# Mutating a minibinder against MtrA

The target is the DNA-binding response regulator MtrA from Gimesia.

Target sequence: MTYKTVMIADDDHDLTQALALRLRPLGFSVMRSPDASHALIGAMKILPDMIVLDVDMPNGNGLAVCEMLSSDVRFHNIPIIIHTGYSDQATIDRCTQLGAFYIHKCPGSPATITEVARRFLQTDSEQEVEMLDACNKSSTNGEFGFLF

Starting binder sequence: QEEEEEGEKLSEEQVREIERRFARAVKEPGSSADFFQQMLKAPDAAFRLFQRLWRLWKRELFRRRQ

Folding the sequences together gives this model.
């Protein structure tokens, strides 16, 4: 089993500490970034296996960070969570358009984020899906029913 | 009742249903958050299909930006 890294970009120290305390016992390495600039630079340097972004951060906007990372092929398979107090439909829809997962900030949201990390990062099916994608690429029209 | 005992494997109808719901979630405003929360609680076979669909969606989004 390899250790996976979760980056958490949020200027709320109590929240990021609570997340680290939930994730580290599961075997995750946690990297904390206090603002948007450090999140972007850190993500590009470290290439974490999962990224959690607050929207309203000093020195920028977490959705803008998400957009920049999503334009980079190195982040193609890295789940990005937008963890925010904003609950307006435009924010939620923007997360979908960026391929990110929206989680509203609430007392239960640290447990929800922990479950995302567990389900995405601690399963063999992630590697099986990547192998299937490679095989589908070699078959004729491996497009799935999304057919966007 | 029997479906719980066979939950490790998805029927073709279950696969098509998850595919339809995923497609709806990414195309229709406001549909994605509830679907994602449901999939986090789903049996492993359903969650693995969701992960595969999500990776395909991410590839499609990246292609659209090219």
């Amino acid at each position: 089993m390899t250790y996976k890294t979760v980056m958490i970009a949020d200027d709320d120290h109590d929240l990021t500490q609570a997340l680290a305390l939930r994730l580290r016992p599961l075997g995750f390495s946690v990297m904390r970034s206090p603002d948007a600039s450090h999140a972007l630079i850190g993500a590009m340097k470290i290439l974490p296996d999962m990224i959690v972004l607050d929207v309203d951060m000093p020195n920028g906007n977490g959705l803008a960070v998400c957009e920049m990372l999503s334009s980079d092929v190195r982040f193609h398979n890295i789940p990005i969570i937008i963890h925010t107090g904003y609950s307006d439909q435009a924010t939620i829809d923007r997360c979908t358009q960026l391929g990110a997962f929206y989680i509203h900030k609430c007392p239960g949201s640290p447990a929800t984020i922990t479950e995302v990390a567990r389900r995405f990062l601690q399963t063999d099916s992630e590697q099986e899906v990547e192998m299937l994608d490679a095989c589908n690429k070699s078959s004729t029209n491996g497009e799935f029913g999304f057919l966007f | 009742q029997e479906e719980e005992e066979e939950g490790e494997k998805l029927s073709e109808e279950q696969v098509r249903e998850i595919e339809r719901r995923f497609a709806r979630a990414v195309k229709e405003p406001g549909s994605s958050a509830d679907f994602f929360q449901q999939m986090l609680k789903a049996p492993d076979a359903a969650f693995r299909l969701f992960q595969r669909l999500w990776r395909l969606w991410k590839r499609e989004l990246f292609r659209r930006r090219q």

All structures and binding changes here are computed predictions, not observations.

## Trial 1: A33Q+F62R

Is A33Q+F62R worth pursuing for binding? Yes, it is predicted to bind better than the starting design and becomes the incumbent. In the binder's second helix, Q33 rests against target Y102, which alanine only grazed. In the third helix, R62 lies against target H76, whereas phenylalanine met target V73. Either mutation could supply the gain.

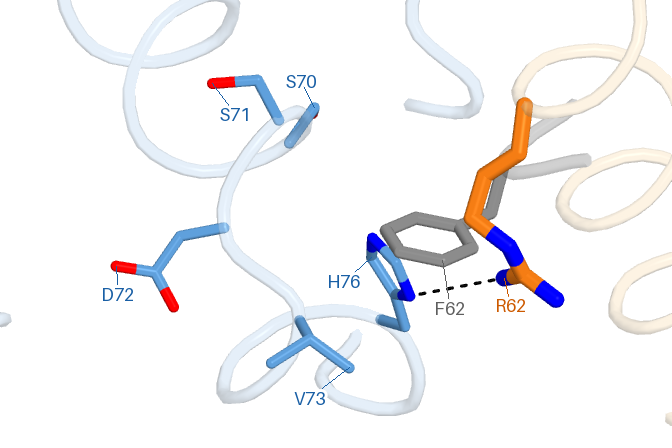
F62R near target V73 and H76, with the old side chain gray, the new one orange and target residues blue. Only one of the repeated predictions is pictured each time, with dashes for its possible hydrogen bonds; only those that persist from model to model count as bonds in the text.

## Trial 2: P29I+R62K

Is binding gained or reduced with P29I+R62K? It is predicted to fall sharply. Binder loop residue 29 moves from target T96 to D93, and K62 gives up target H76, only brushing V73. Binder F36 also loses hydrophobic contacts, so removing the rigid proline may unsettle the neighboring helix.

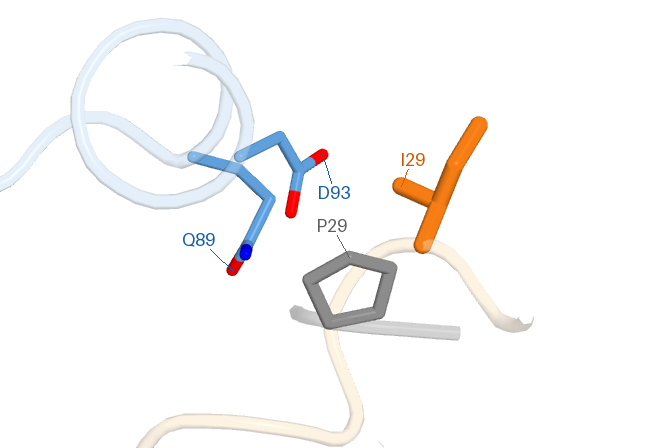
P29I near target Q89 and D93, with the old binder overlaid on the new pose.

## Trial 3: L53D+R65I

Might L53D+R65I be expected to bind more poorly? Yes, much more poorly. In the binder's third helix, D53 loses leucine's contact with target F144, and I65 loses arginine's faint touch on target S70 and S71. The binder shifts, plausibly because a charge suits the greasy surroundings of position 53 badly.

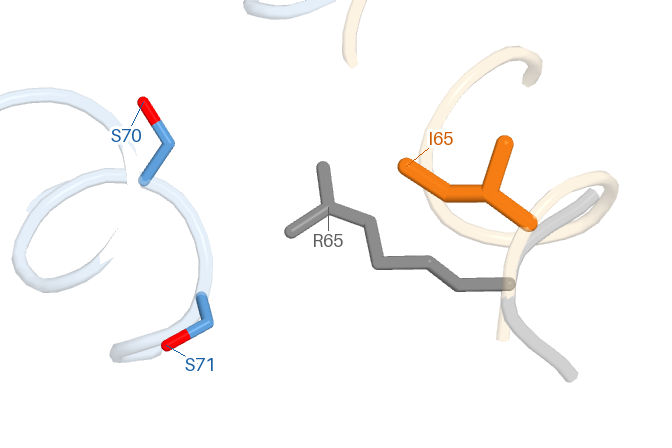
R65I near target S70 and S71.

## Trial 4: L40M+A42I

Is L40M+A42I worth pursuing? No, predicted binding is far weaker. Both binder positions keep their backbone hydrogen bonds to target R119, but M40, in the second helix, retains only target V116 of leucine's two packing partners, losing E115. The pose moves, perhaps because methionine or the bulkier loop residue I42 fits less snugly.

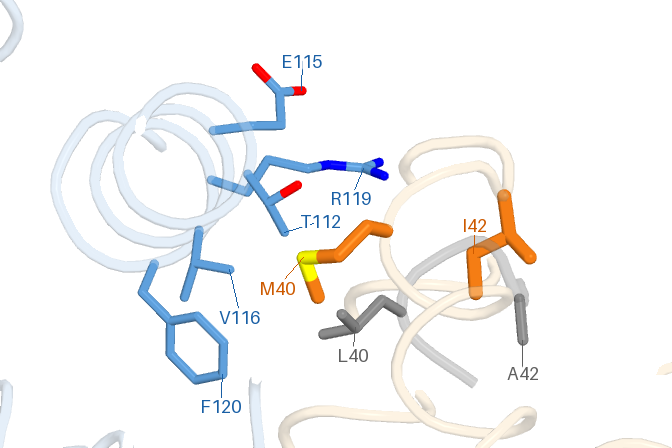
L40M+A42I beside target E115, V116 and R119.

## Trial 5: G30P+L61F

Does G30P+L61F strengthen or weaken binding? It greatly weakens predicted binding. Binder G30 sat lightly against target Q89 and I92, and binder L61 against target Q97. The variant cannot be placed reliably, so its contacts offer no explanation, though proline would restrict a loop that glycine leaves flexible.

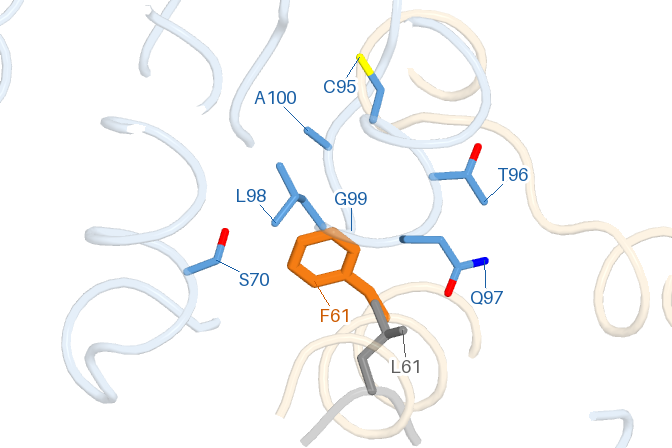
L61F near target T96, Q97 and L98, with the variant overlaid on the earlier pose.

## Trial 6: S32F+Q33A

Might S32F+Q33A be expected to bind more poorly? No, it should bind better, and it becomes the incumbent, keeping R62. Binder S32 had no stable partner, whereas F32 lies against target T96 and F101. The restored A33 still meets target Y102, and binder G30 gains a backbone hydrogen bond to target D93. Covering hydrophobic surface with the new ring is the likeliest benefit, although the two mutations are not separated.

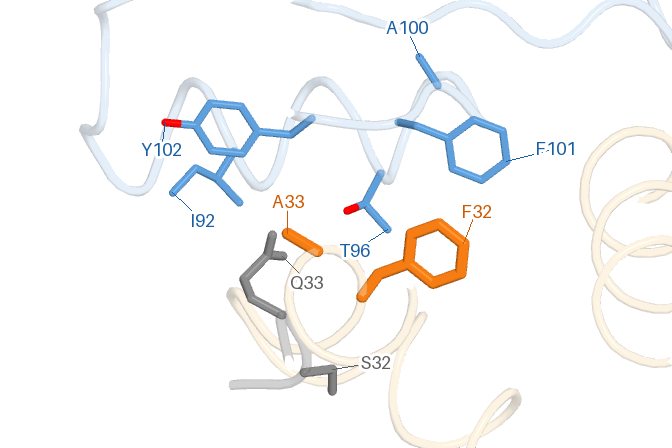
S32F+Q33A beside target T96, F101 and Y102, with the old binder overlaid on the new pose.

## Trial 7: F50I+L61I

Is F50I+L61I worth pursuing for binding? No, it is predicted to bind worse. In the binder's third helix, I50 loses phenylalanine's contact with target F101, and I61 merely skims target Q97 and its neighbors, where leucine sat firmly. Isoleucine may lack the reach needed at either site.

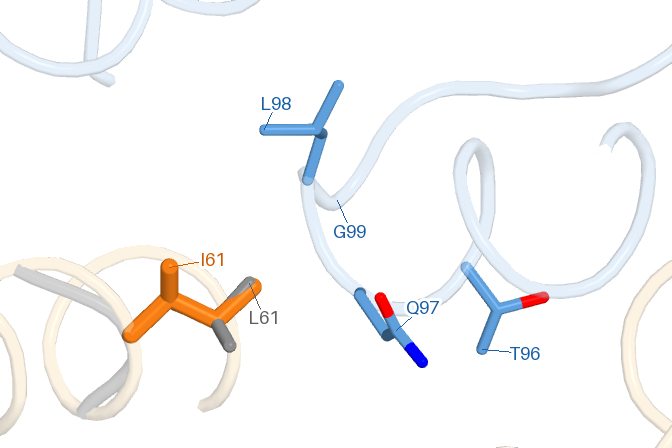
L61I near target T96 through G99, with the old binder overlaid on the new pose.

## Trial 8: F47Y+K58E

Is binding gained or reduced with F47Y+K58E? A large reduction is predicted. Binder Y47 keeps phenylalanine's contacts with target R119 and F120. Binder K58 donated hydrogen bonds to the backbone of target loop residues F75 and H76, which glutamate cannot do. Those bonds vanish and the pose shifts, though tyrosine may share the blame.

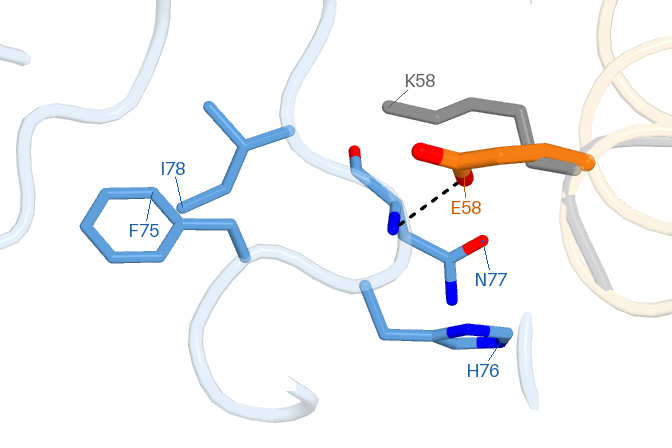
K58E near target F75, H76 and N77, with the old binder overlaid on the new pose.

## Trial 9: F50R+R62L

Should poorer binding be expected from F50R+R62L? Yes, far poorer. Binder R50 loses the aromatic contact with target F101. Binder L62 keeps target V73, arginine's partner in the incumbent, and adds S71. The likelier cost is therefore a charge replacing a ring beside hydrophobic surface.

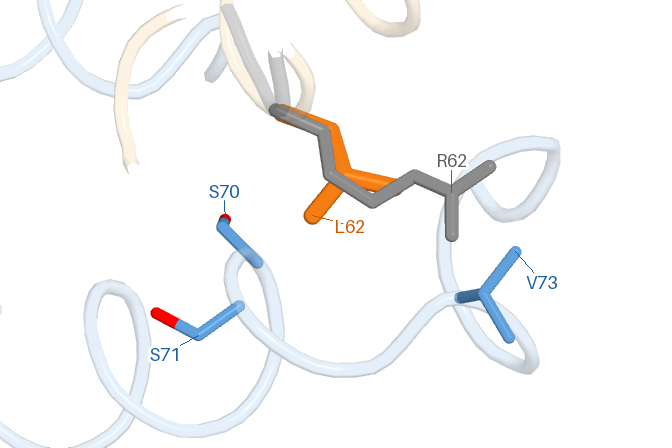
R62L near target S71 and V73, with the old binder overlaid on the new pose.

## Trial 10: G30I+A33Y

Is G30I+A33Y worth pursuing? No, it is predicted to bind much worse. Binder I30 presses against target Q89 and I92 but forfeits glycine's backbone hydrogen bond to D93. Binder Y33 meets target Y102 as alanine did, while binder F32 loses target T96. The added bulk may disturb an already close fit.

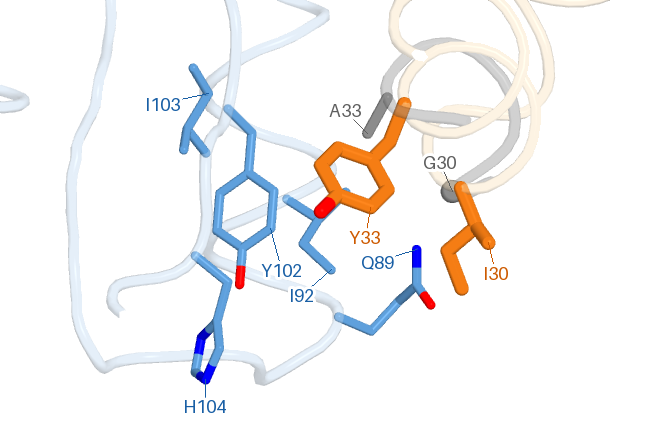
G30I+A33Y near target Q89, I92 and Y102, with the old binder overlaid on the new pose.

## Trial 11: P43L+R62S

Is binding gained or reduced with P43L+R62S? Neither; predicted binding is about the same, and the incumbent stays. Binder loop residue 43 keeps its hydrogen bond to target R119, which uses the backbone rather than the side chain. Binder S62 leaves target V73 and only grazes H76, suggesting that arginine is dispensable here.

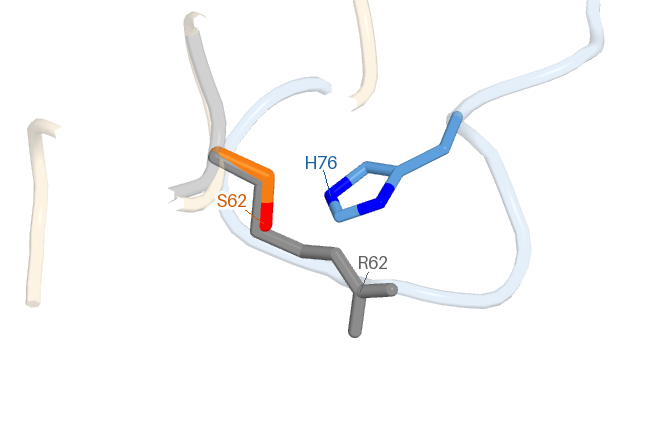
R62S near target H76, with the old binder overlaid on the new pose.

## Trial 12: F47Q+F50W

Might F47Q+F50W be expected to bind more poorly? Yes, by a wide margin. Binder Q47 keeps target R119 but loses F120. Binder W50 reaches target F120 as well as F101, while binder W54 loses target I78. Glutamine may cover this hydrophobic patch poorly, or the larger ring may crowd it.

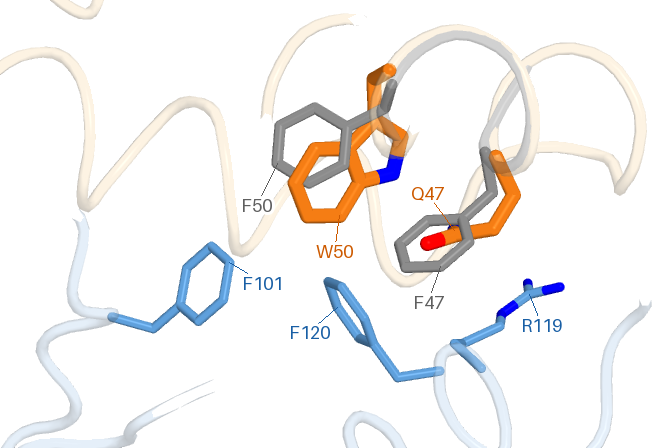
F47Q+F50W beside target F101, R119 and F120, with the old binder overlaid on the new pose.

## Trial 13: F47Y+K58R

Is F47Y+K58R worth pursuing for binding? No, a large loss is predicted. Binder Y47 again keeps target R119 and F120. Binder R58 hydrogen bonds to the backbone of target F75 and I78 instead of F75 and H76, and leans on G99. These contacts do not explain the loss. F47Y, shared with trial 8, is a suspect but is never tested alone.

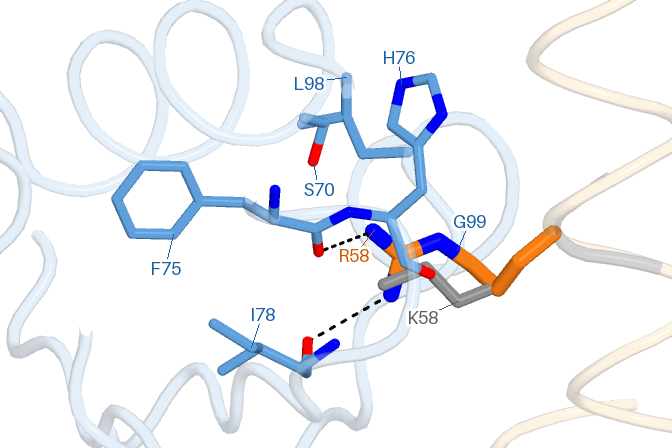
K58R near target F75, H76, I78 and G99, with the old binder overlaid on the new pose.

## Trial 14: L40Q+W54V

Does L40Q+W54V raise or lower binding? It lowers predicted binding steeply. Binder W54, in the third helix, spanned target N77, I78, P79, F101 and F120 and hydrogen bonded to the G99 backbone. Valine keeps only target F101, probably leaving a hollow. Binder Q40 also loses leucine's contact with target E115.

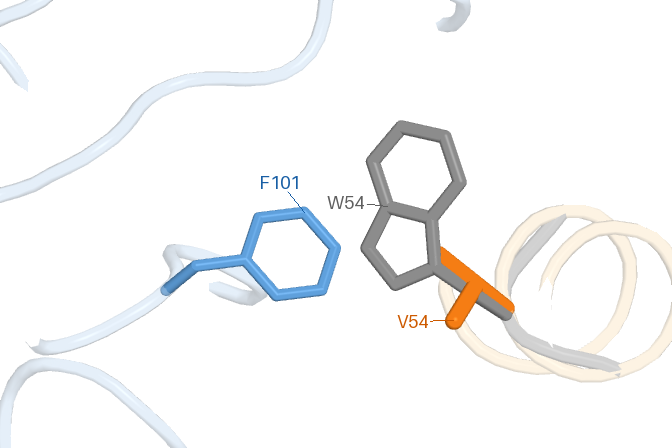
W54V beside target F101, with the old binder overlaid on the new pose.

## Trial 15: E2F+R65Y

Might E2F+R65Y be expected to bind more poorly? No, binding should be similar, and the incumbent stays. Binder position 2 has no lasting target contact with either residue. Binder Y65 drops arginine's hydrogen bond to the backbone of target S70, which apparently matters little. This also points toward L53D as the main cost in trial 3.

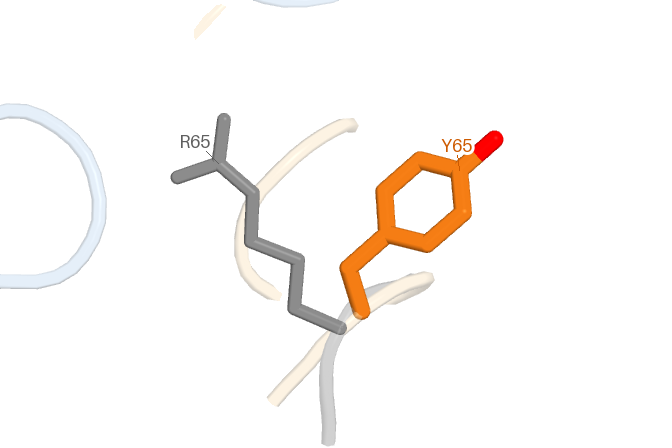
R65Y, with the old binder overlaid on the new pose and no target residue close enough to draw.

## Trial 16: E2S+G30Q

Is E2S+G30Q worth pursuing? No, it is predicted to bind worse. Binder position 2 again makes no stable target contact. Binder Q30 loses the backbone hydrogen bond to target D93 and only brushes Q89 and I92. Glutamine is the likelier cause, perhaps because this loop needs glycine's small size or flexibility.

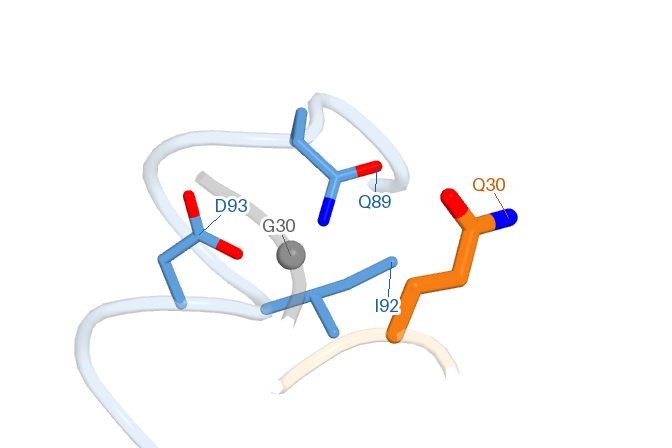
G30Q near target Q89, I92 and D93.

## Trial 17: F32V+L40K

Is binding gained or reduced with F32V+L40K? It is predicted to be greatly reduced. Valine removes the binder ring that covered target T96 and F101, and lysine puts a charge where binder L40 met target E115 and V116, close to the positive R119. Either could hurt, but the pose is too uncertain to show new contacts.

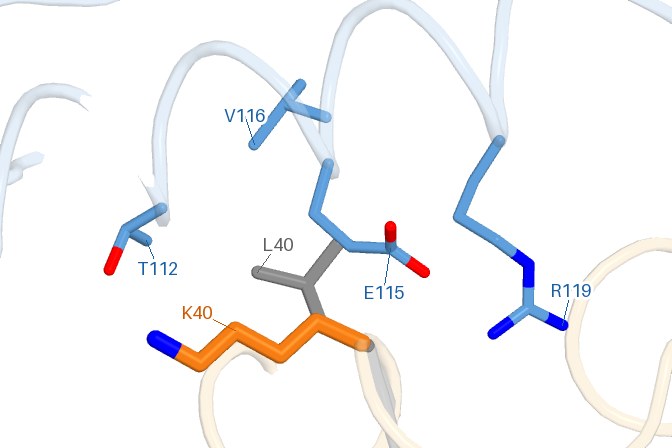
L40K near target E115, V116 and R119, with the variant overlaid on the earlier pose.

## What MtrA wants from a binder

The best design comes from trial 6. It differs from the start by S32F+F62R, is predicted to bind better, and has a confidently modelled interface.

Final binder sequence: QEEEEEGEKLSEEQVREIERRFARAVKEPGSFADFFQQMLKAPDAAFRLFQRLWRLWKRELRRRRQ

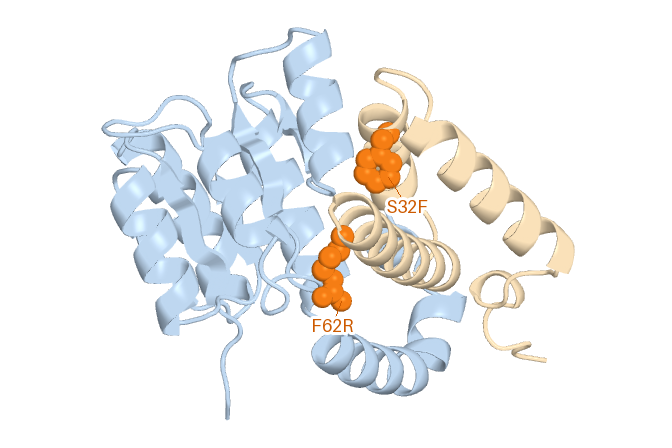
The final complex, with the target pale blue, the binder pale orange and side chains that differ from the start as orange spheres.

The predictions favor a hydrophobic center over target F101, V116 and F120, supplied by binder F32, F36, L40, F47, F50 and W54. They favor phenylalanine at binder positions 32, 47 and 50, leucine at 40 and tryptophan at 54. Because mutations come in pairs, these individual preferences are inferences.

Around that center, the favored design keeps binder G30 against target D93, a small A33 against target Y102, L61 against target Q97, and K58 donating hydrogen bonds to the target's F75 and H76 backbone. Target R119 is held by the binder backbone at 40, 42 and 43 and by a salt bridge from binder D44, which no trial mutates.

Binder positions 2, 43, 62 and 65 appear more tolerant, each accepting a substitution with little predicted change. The predictions disfavor replacing binder G30, putting polar or charged residues at binder positions 40, 47, 50 or 53, and shrinking the central rings. Even the conservative L40M, F47Y and K58R appear only in variants predicted to bind far worse.